Biochemist: The target is a bacterial YCII-related domain-containing protein, and the binder is a nanobody.

Target sequence: MEYMLMYWETAEDEACRNDPARAGPYWAAWTAYIGALQASGCMTSGNGLQPPATATTVRIRGGQRQVQDGPFADTREHLGGYVILDVESLDQALEWAARAPCAATGGTEVRPVEPPPPGITPR

Starting nanobody: EVQLVESGGGLVQPGRSLTLSCAASGSTGDDYADGWYRQAPGKQRELVAAIVQSYTYYADSVKGRFTISRDNAKNSIYLQMNSLRPEDTALYYCARTRIRRFFIWYWGQGTQVTVSS

In silico complex, binder last:
């Protein structure tokens, strides 16, 4: 079963992530976590994302394209990265979600991926 | 693109030392998180030590005995293993990933360390 884990980070998490003086412990914790995922064999894809300030939101309203700098929603937490897990149960996905560094400060959102159509081999 | 080759494993007696080396090729710099992982028979692969920029991390089981270091000029990563114990017996892997791009991981083939009398 496939689940998307979305890693939501606080402004403080983002500040540590991007500050060379504070980034070492931040990236060490993420390296340990993602390394454990890699070693388990359950992670099928994933990436960290660039800061929310690099995001662009596009909408069509009344036939007009509206382009706005920034992420879709202006919230206290922002999406910092994601993975796709292939695990046996939601409980296994939740265990991985709780281990993520952002779970203590922001949060890890877990959402089931739509299963492939019948007769198609998943990738 | 990035290739990792481990060396330095072998059979040693308890209490002795080994130095593992990992030669990286294909890219250089300090934009990587580098680490040593190990896998004993029937167990999951576990992080032993990591180096991220100047920050080092060690698993509790190896703190004070193992030291990770990196030589950027030689693009090489080292693990100094002192006071070796039978429970340190495992296949040791070098790993490298880009900071901020954790989907792309590079693993070496592994080097065997066996600690027994």
């Amino acid at each position: 079963m496939e689940y998307m884990l979305m890693y939501w980070e606080t402004a403080e998490d983002e500040a540590c992530r991007n500050d060379p003086a504070r980034a070492g412990p931040y990236w060490a914790a993420w390296t340990a976590y993602i390394g454990a995922l890699q070693a388990s064999g359950c992670m099928t894809s994933g990436n960290g994302l660039q800061p929310p300030a690099t995001a662009t939101t596009v909408r069509i309203r009344g036939g007009q394209r509206q382009v706005q700098d920034g992420p879709f929603a202006d919230t206290r937490e922002h999406l910092g990265g994601y993975v796709i897990l292939d695990v046996e149960s939601l409980d296994q996905a939740l265990e991985w979600a709780a281990r993520a560094p952002c779970a203590a400060t922001g949060g890890t959102e877990v959402r089931p991926v739509e299963p492939p159509p019948p007769g198609i081999t998943p990738r | 693109e990035v290739q990792l080759v481990e060396s330095g494993g072998g059979l040693v007696q308890p209490g002795r030392s080994l130095t593992l080396s990992c030669a990286a090729s294909g890219s250089t710099g300090d934009d990587y998180a580098d680490g040593w992982y190990r896998q004993a028979p029937g167990k999951q692969r576990e992080l032993v030590a990591a180096i991220v920029q100047s920050y080092t991390y060690y698993a509790d089981s190896v703190k004070g005995r193992f030291t990770i270091s990196r030589d950027n000029a030689k693009n090489s990563i080292y693990l100094q293993m002192n006071s070796l114990r039978p429970e340190d017996t495992a296949l040791y892997y070098c790993a490298r990933t880009r900071i901020r791009r954790f989907f792309i991981w590079y693993w070496g083939q592994g080097t065997q360390v066996t600690v027994s009398s």

Where do they meet?

Structural biologist: Mostly along the target helix bearing Trp27, Ala28, Thr31 and Ile34. The binder's CDR2 covers its early turns, framework residues lie along its far end, and CDR3 reaches across to target Arg17, Asn18 and the strand around Gly46. Numbering is sequential along each chain, not an antibody scheme. All structures and binding effects here are computed predictions, not laboratory measurements.

Biochemist: Each candidate is built on, and compared with, the best design so far, the reference. What do Y55F, R100S and F102V do to the starting one?

Structural biologist: The candidate ranks worse. It has no reliable placement, so I can only say what the edits disturb: Tyr55 against target Gly24, Pro25 and Ala28, Arg100 hydrogen bonding to target Arg17 and Asn18, and Phe102 against target Ile34.

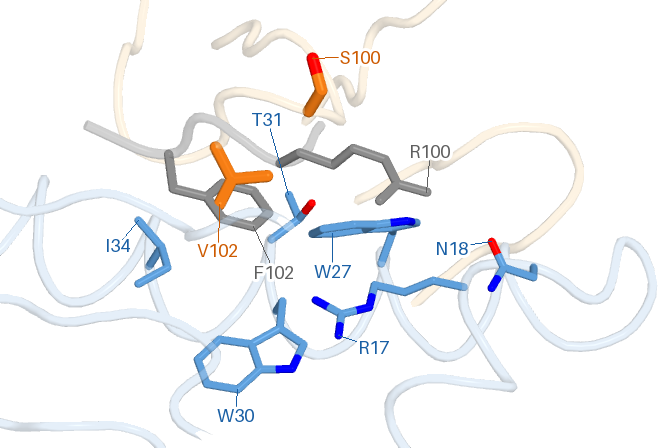
F102V and R100S near target Arg17, Asn18 and Ile34, with old side chains gray, new ones orange and target residues blue. These views use one predicted model apiece and draw its polar contacts as dashes; only those that persist from model to model count as bonds in the text.

Biochemist: What about F102L with F103H?

Structural biologist: That pair is predicted to be neutral, so the reference stays. Leu102 still meets target Ile34. His103 gives up contact with target Thr44 and Ser45 but hydrogen bonds to Gln38 and Gly46, apparently an even trade.

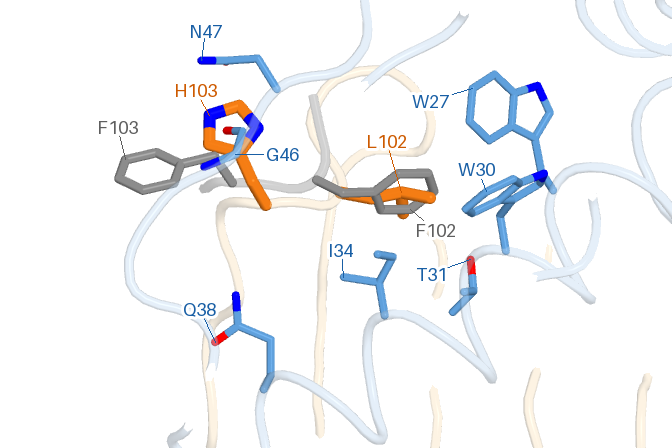
F103H and F102L beside target Ile34, Gln38 and Gly46.

Biochemist: And V52Y, Y55R and R101T?

Structural biologist: They rank far worse, and the complex cannot be modelled with confidence. Val52 and Tyr55 normally sit close against the target helix around Ala28, so added bulk and charge may fit poorly, though no edit is isolated.

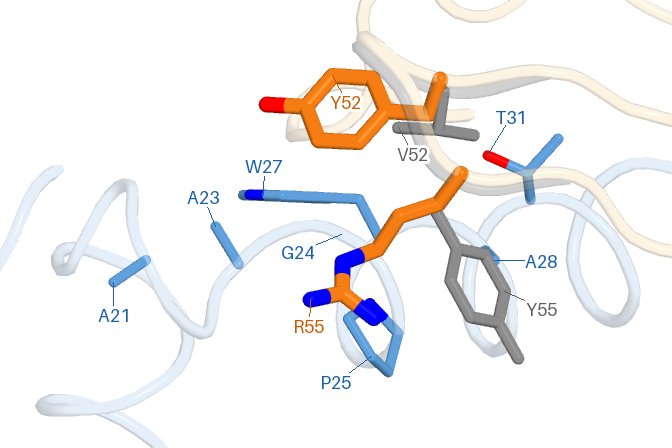
Y55R and V52Y, laid onto the earlier design's pose, near target Gly24, Trp27 and Ala28.

Biochemist: How does F103D fare alone?

Structural biologist: The modelled interaction gets stronger, and this becomes the reference. Phe103 lies along target residues 44 to 46, whereas Asp103 hydrogen bonds to target Asn47. The binder's Phe102 also gains contact with target Gly46 and a backbone hydrogen bond to Asn47. A smaller side chain may let the loop settle against the strand.

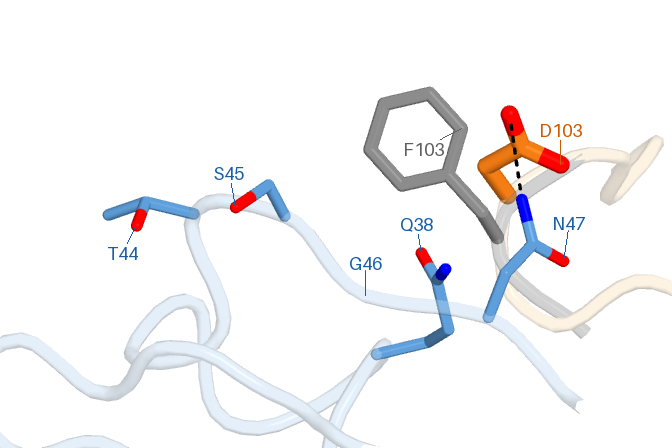
F103D beside target Thr44, Ser45, Gly46 and Asn47.

Biochemist: What happens with Q53N and R101L?

Structural biologist: They are predicted to diminish binding. Position 53 loses a marginal contact with target Gly24. Arg101 hydrogen bonds to target Asn47 in this reference, but Leu101 turns to target Trp27 and Trp30, and binder residues 102 and 103 lose their bonds to Asn47 too. The new hydrophobic contact seems not to repay that polar network.

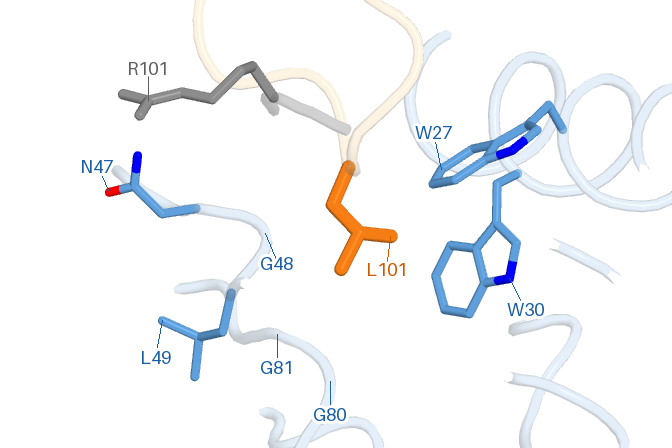
R101L, with the old binder laid onto the new pose, near target Trp27, Trp30 and Asn47.

Biochemist: And Q53R with T97R?

Structural biologist: The ranking hardly moves, and neither is kept. Arg53 only grazes target Trp27, while Arg97 reaches target Ile34. Gains and losses elsewhere may cancel: binder Tyr57 picks up target Ala32, for example, while binder Arg45 leaves target Ala39.

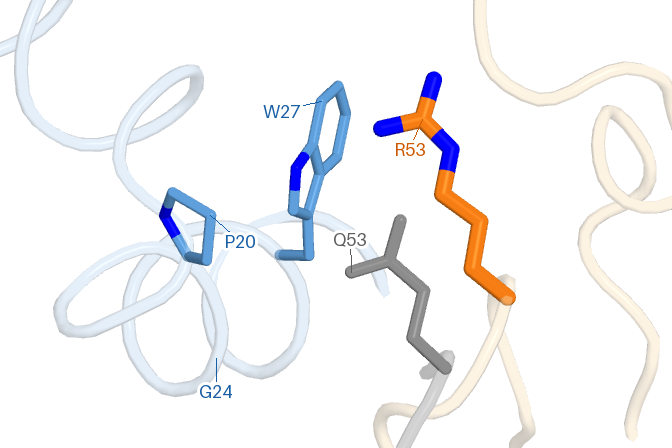
Q53R near target Pro20, Gly24 and Trp27.

Biochemist: What of Y32L, Y57M and F102L?

Structural biologist: Together they are predicted to be beneficial, and all are carried forward. Met57 spans target Ala28 and Ala32, where tyrosine meets only Ala28. Leu102 gives up phenylalanine's strand contacts and rests on target Trp30, Thr31 and Ile34, while Asp103 loses its bond to target Asn47. Binder position 32 makes no lasting contact either way. Aliphatic side chains may follow this helix well, but the credit is shared.

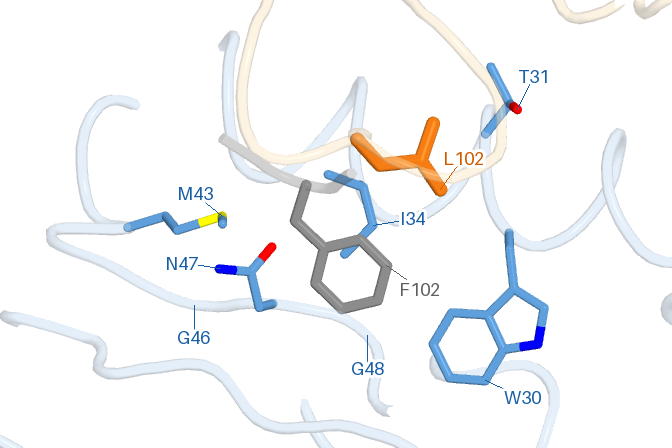
F102L among target Trp30, Thr31, Ile34 and Asn47.

Biochemist: How about V52L, R101Y and L102I?

Structural biologist: The modelled interaction gets much weaker. Leu52 keeps target Trp27 but loses valine's contacts with Ala28 and Thr31. Ile102 shifts from target Trp30 and Thr31 toward the strand, and Tyr101 finds no stable partner. Shape appears to matter here, even among similar hydrophobic residues.

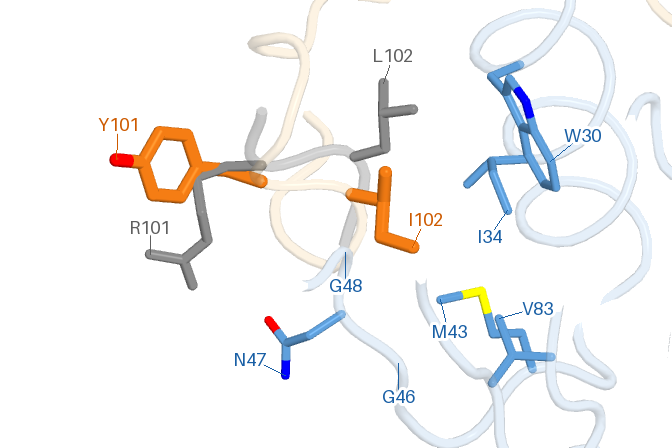
L102I and R101Y near target Trp30, Ile34, Gly46 and Asn47.

Biochemist: And I99W with L102T?

Structural biologist: This candidate ranks far worse. Trp99 meets target Trp27, as isoleucine does, but Thr102 holds only target Ile34, losing Trp30, Thr31 and the backbone bond to Gln38. Threonine is plausibly too short and polar for that patch, although the bulk of Trp99 may contribute.

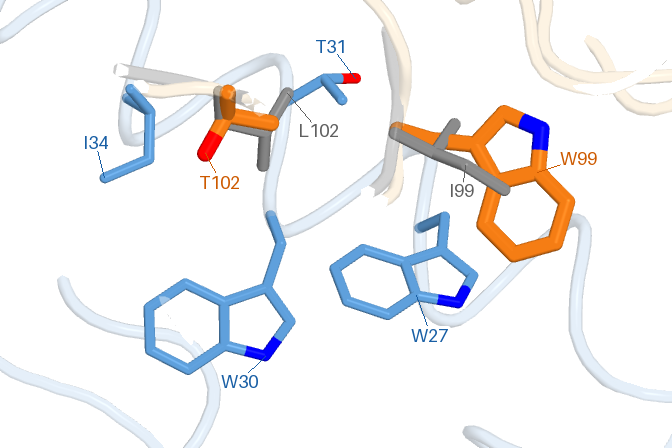
L102T and I99W beside target Trp27, Trp30, Thr31 and Ile34.

Biochemist: What do Y55Q, M57L and W105Q give?

Structural biologist: They are predicted to be strongly deleterious, with no trustworthy pose to inspect. In the reference, Tyr55 covers the start of the target helix and Trp105 covers target Thr31, Gly35 and Gln38. Glycines leave flat patches that suit aromatic rings, and glutamine probably covers them poorly.

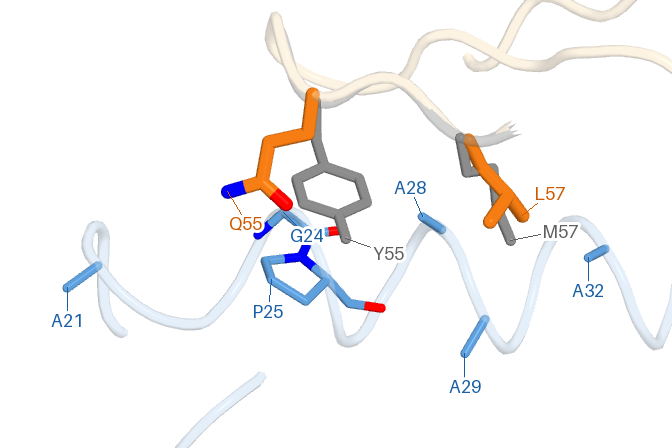
Y55Q and M57L, laid onto the earlier design's pose, near target Gly24, Pro25, Ala28 and Ala32.

Biochemist: What about I99D and R101N?

Structural biologist: Predicted binding falls sharply. Asp99 only brushes target Trp27, against which isoleucine rests, and binder Arg100 loses its bond to target Arg17. Position 101 stays marginal at target Asn47, so I suspect mainly the charge placed beside a hydrophobic ring.

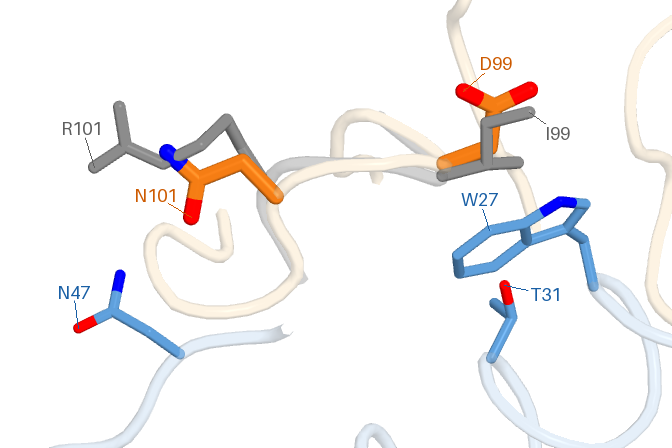
R101N and I99D near target Trp27, Thr31 and Asn47.

Biochemist: And M57F by itself?

Structural biologist: It ranks worse. Phe57 keeps target Ala32 but loses Ala28, and binder Tyr55 loses that alanine too. A flexible methionine seems to span this shallow surface better than a rigid ring.

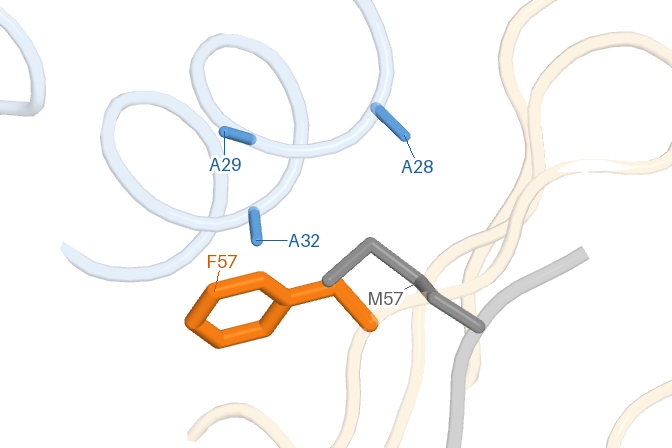
M57F beside target Ala28, Ala29 and Ala32.

Biochemist: How do V52I, I99V and R100Y fare?

Structural biologist: They are predicted to diminish binding greatly. Val99 and Tyr100 both retain contact with target Trp27, but arginine's hydrogen bonds to target Arg17 and Asn18 vanish. Ile52 keeps target Ala28 while losing Trp27 and Thr31. Either loss could account for the drop.

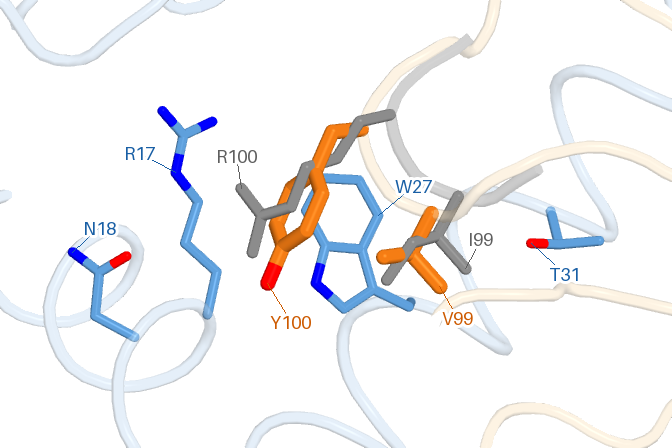
R100Y and I99V near target Arg17, Asn18 and Trp27.

Biochemist: What about I99L with D103G?

Structural biologist: The modelled interaction is about unchanged, and the reference stands. Leu99 still meets target Trp27. Gly103 makes backbone hydrogen bonds to target Gln38 and Asn47, which aspartate only skims. That may be offset by binder Arg100 letting go of target Arg17 and Trp27.

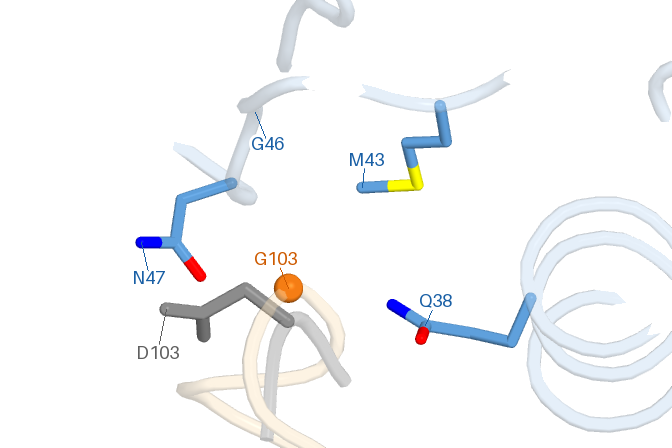
D103G beside target Gln38, Met43, Gly46 and Asn47.

Biochemist: And D103H?

Structural biologist: It is predicted to be neutral and is not kept. His103 lies against target Gly46 and hydrogen bonds to Gln38 and Asn47, engaging more closely than aspartate. The contacts do not explain why that brings no gain.

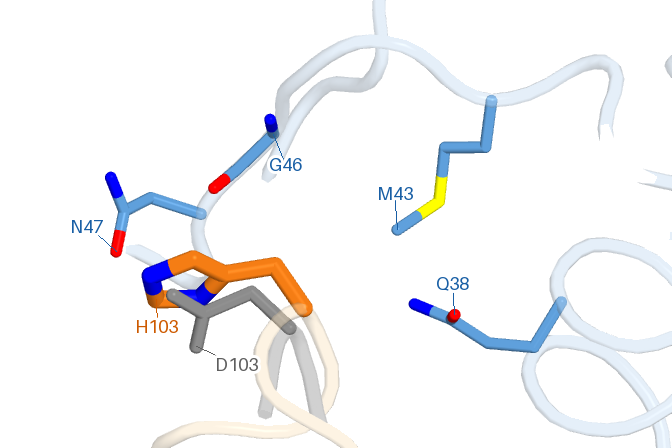
D103H beside target Gln38, Met43, Gly46 and Asn47.

Biochemist: What does R100I do?

Structural biologist: It ranks far worse. Arg100 lies against target Trp27 while hydrogen bonding to Asn18 and the backbone of Arg17. Ile100 loses all of this and merely grazes target Gly48. This single edit suggests that arginine's reach and hydrogen bond donors matter.

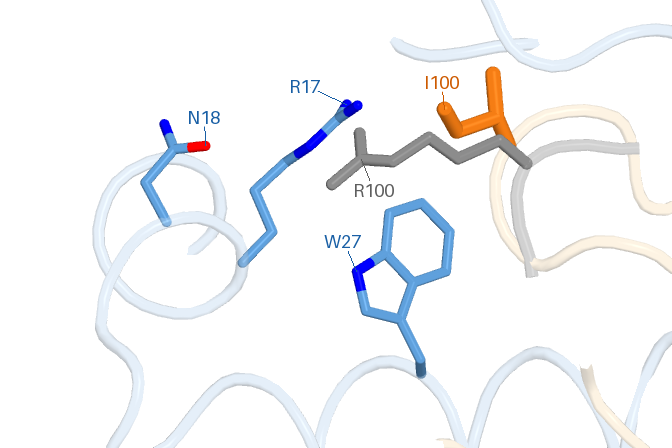
R100I near target Arg17, Asn18 and Trp27.

Biochemist: And R100E?

Structural biologist: The modelled interaction gets weaker. A negative charge might seem to suit target Arg17, but the original bond is to that residue's backbone, where glutamate cannot replace a donor. Glu100 holds no lasting contact. Why it costs less than isoleucine is unclear from the contacts.

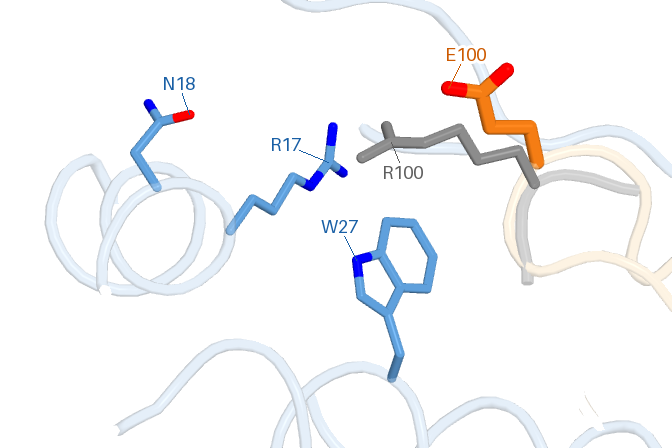
R100E near target Arg17, Asn18 and Trp27.

Biochemist: How about R101N with W105N?

Structural biologist: The pair is predicted to be highly deleterious. Neither asparagine engages the target, and binder Met57, Arg100 and Leu102 each lose contact too. Since Arg101 is marginal in this reference, removing tryptophan from target Thr31, Gly35 and Gln38 is the likelier cause.

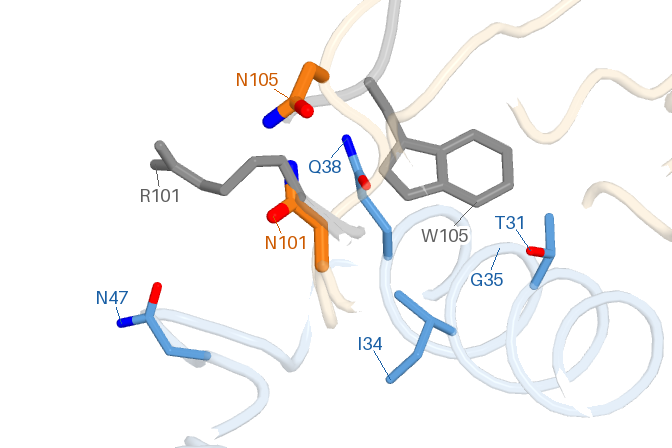
W105N and R101N near target Thr31, Gly35, Gln38 and Asn47.

Biochemist: And Q53L with I99V?

Structural biologist: They are predicted to boost binding, and the candidate becomes the reference. Leu53 settles against target Ala23, which glutamine only brushes, while Val99 preserves contact with target Trp27. Extra hydrophobic cover at the start of the helix is a plausible reason, though the edits are not separated.

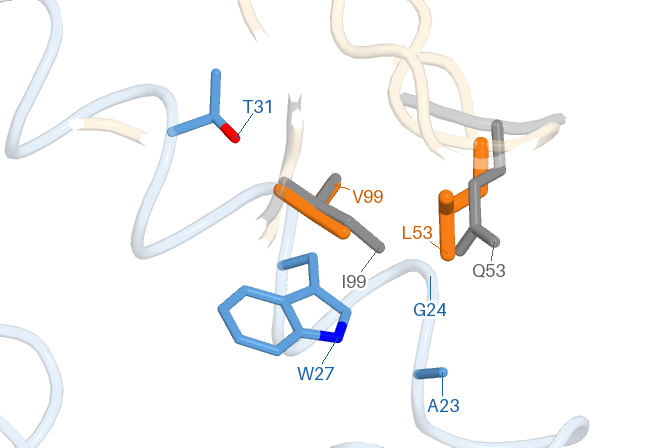
Q53L and I99V beside target Ala23, Gly24 and Trp27.

Biochemist: Which design ranks best overall?

Structural biologist: That one, carrying Y32L, Q53L, Y57M, I99V, F102L and F103D. It ranks far better than the start, and its interface is predicted with confidence.

Final nanobody: EVQLVESGGGLVQPGRSLTLSCAASGSTGDDLADGWYRQAPGKQRELVAAIVLSYTMYADSVKGRFTISRDNAKNSIYLQMNSLRPEDTALYYCARTRVRRLDIWYWGQGTQVTVSS

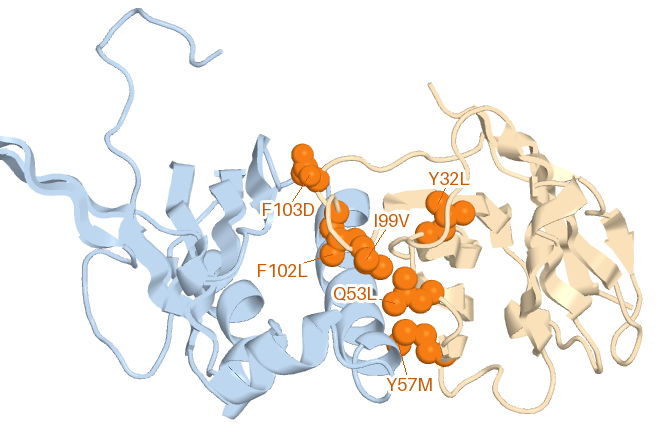
The whole final complex, with the target pale blue, the binder pale orange and side chains that differ from the start as orange spheres.

Biochemist: So what does this target want from a binder?

Structural biologist: The predictions favor a closely fitted hydrophobic face along its helix, with a polar anchor beside it. The anchor is binder Arg100, which reaches target Arg17, Asn18 and Trp27. On the binder's face, they favor aromatic Tyr55 and Trp105 over the target glycines, compact Val52, flexible Met57, leucines at 53 and 102, and a modest aliphatic residue at 99. Binder Ala33, Tyr37 and Arg45 complete the cover. Position 103 is more tolerant: aspartate ranks above phenylalanine, and histidine or glycine can stand in for it.

Single edits argue against replacing Arg100 or putting phenylalanine at 57. Combined edits argue, less directly, against enlarging Val52, putting beta-branched residues at 102, and swapping the side chains at 55, 99 or 105 for strongly polar ones.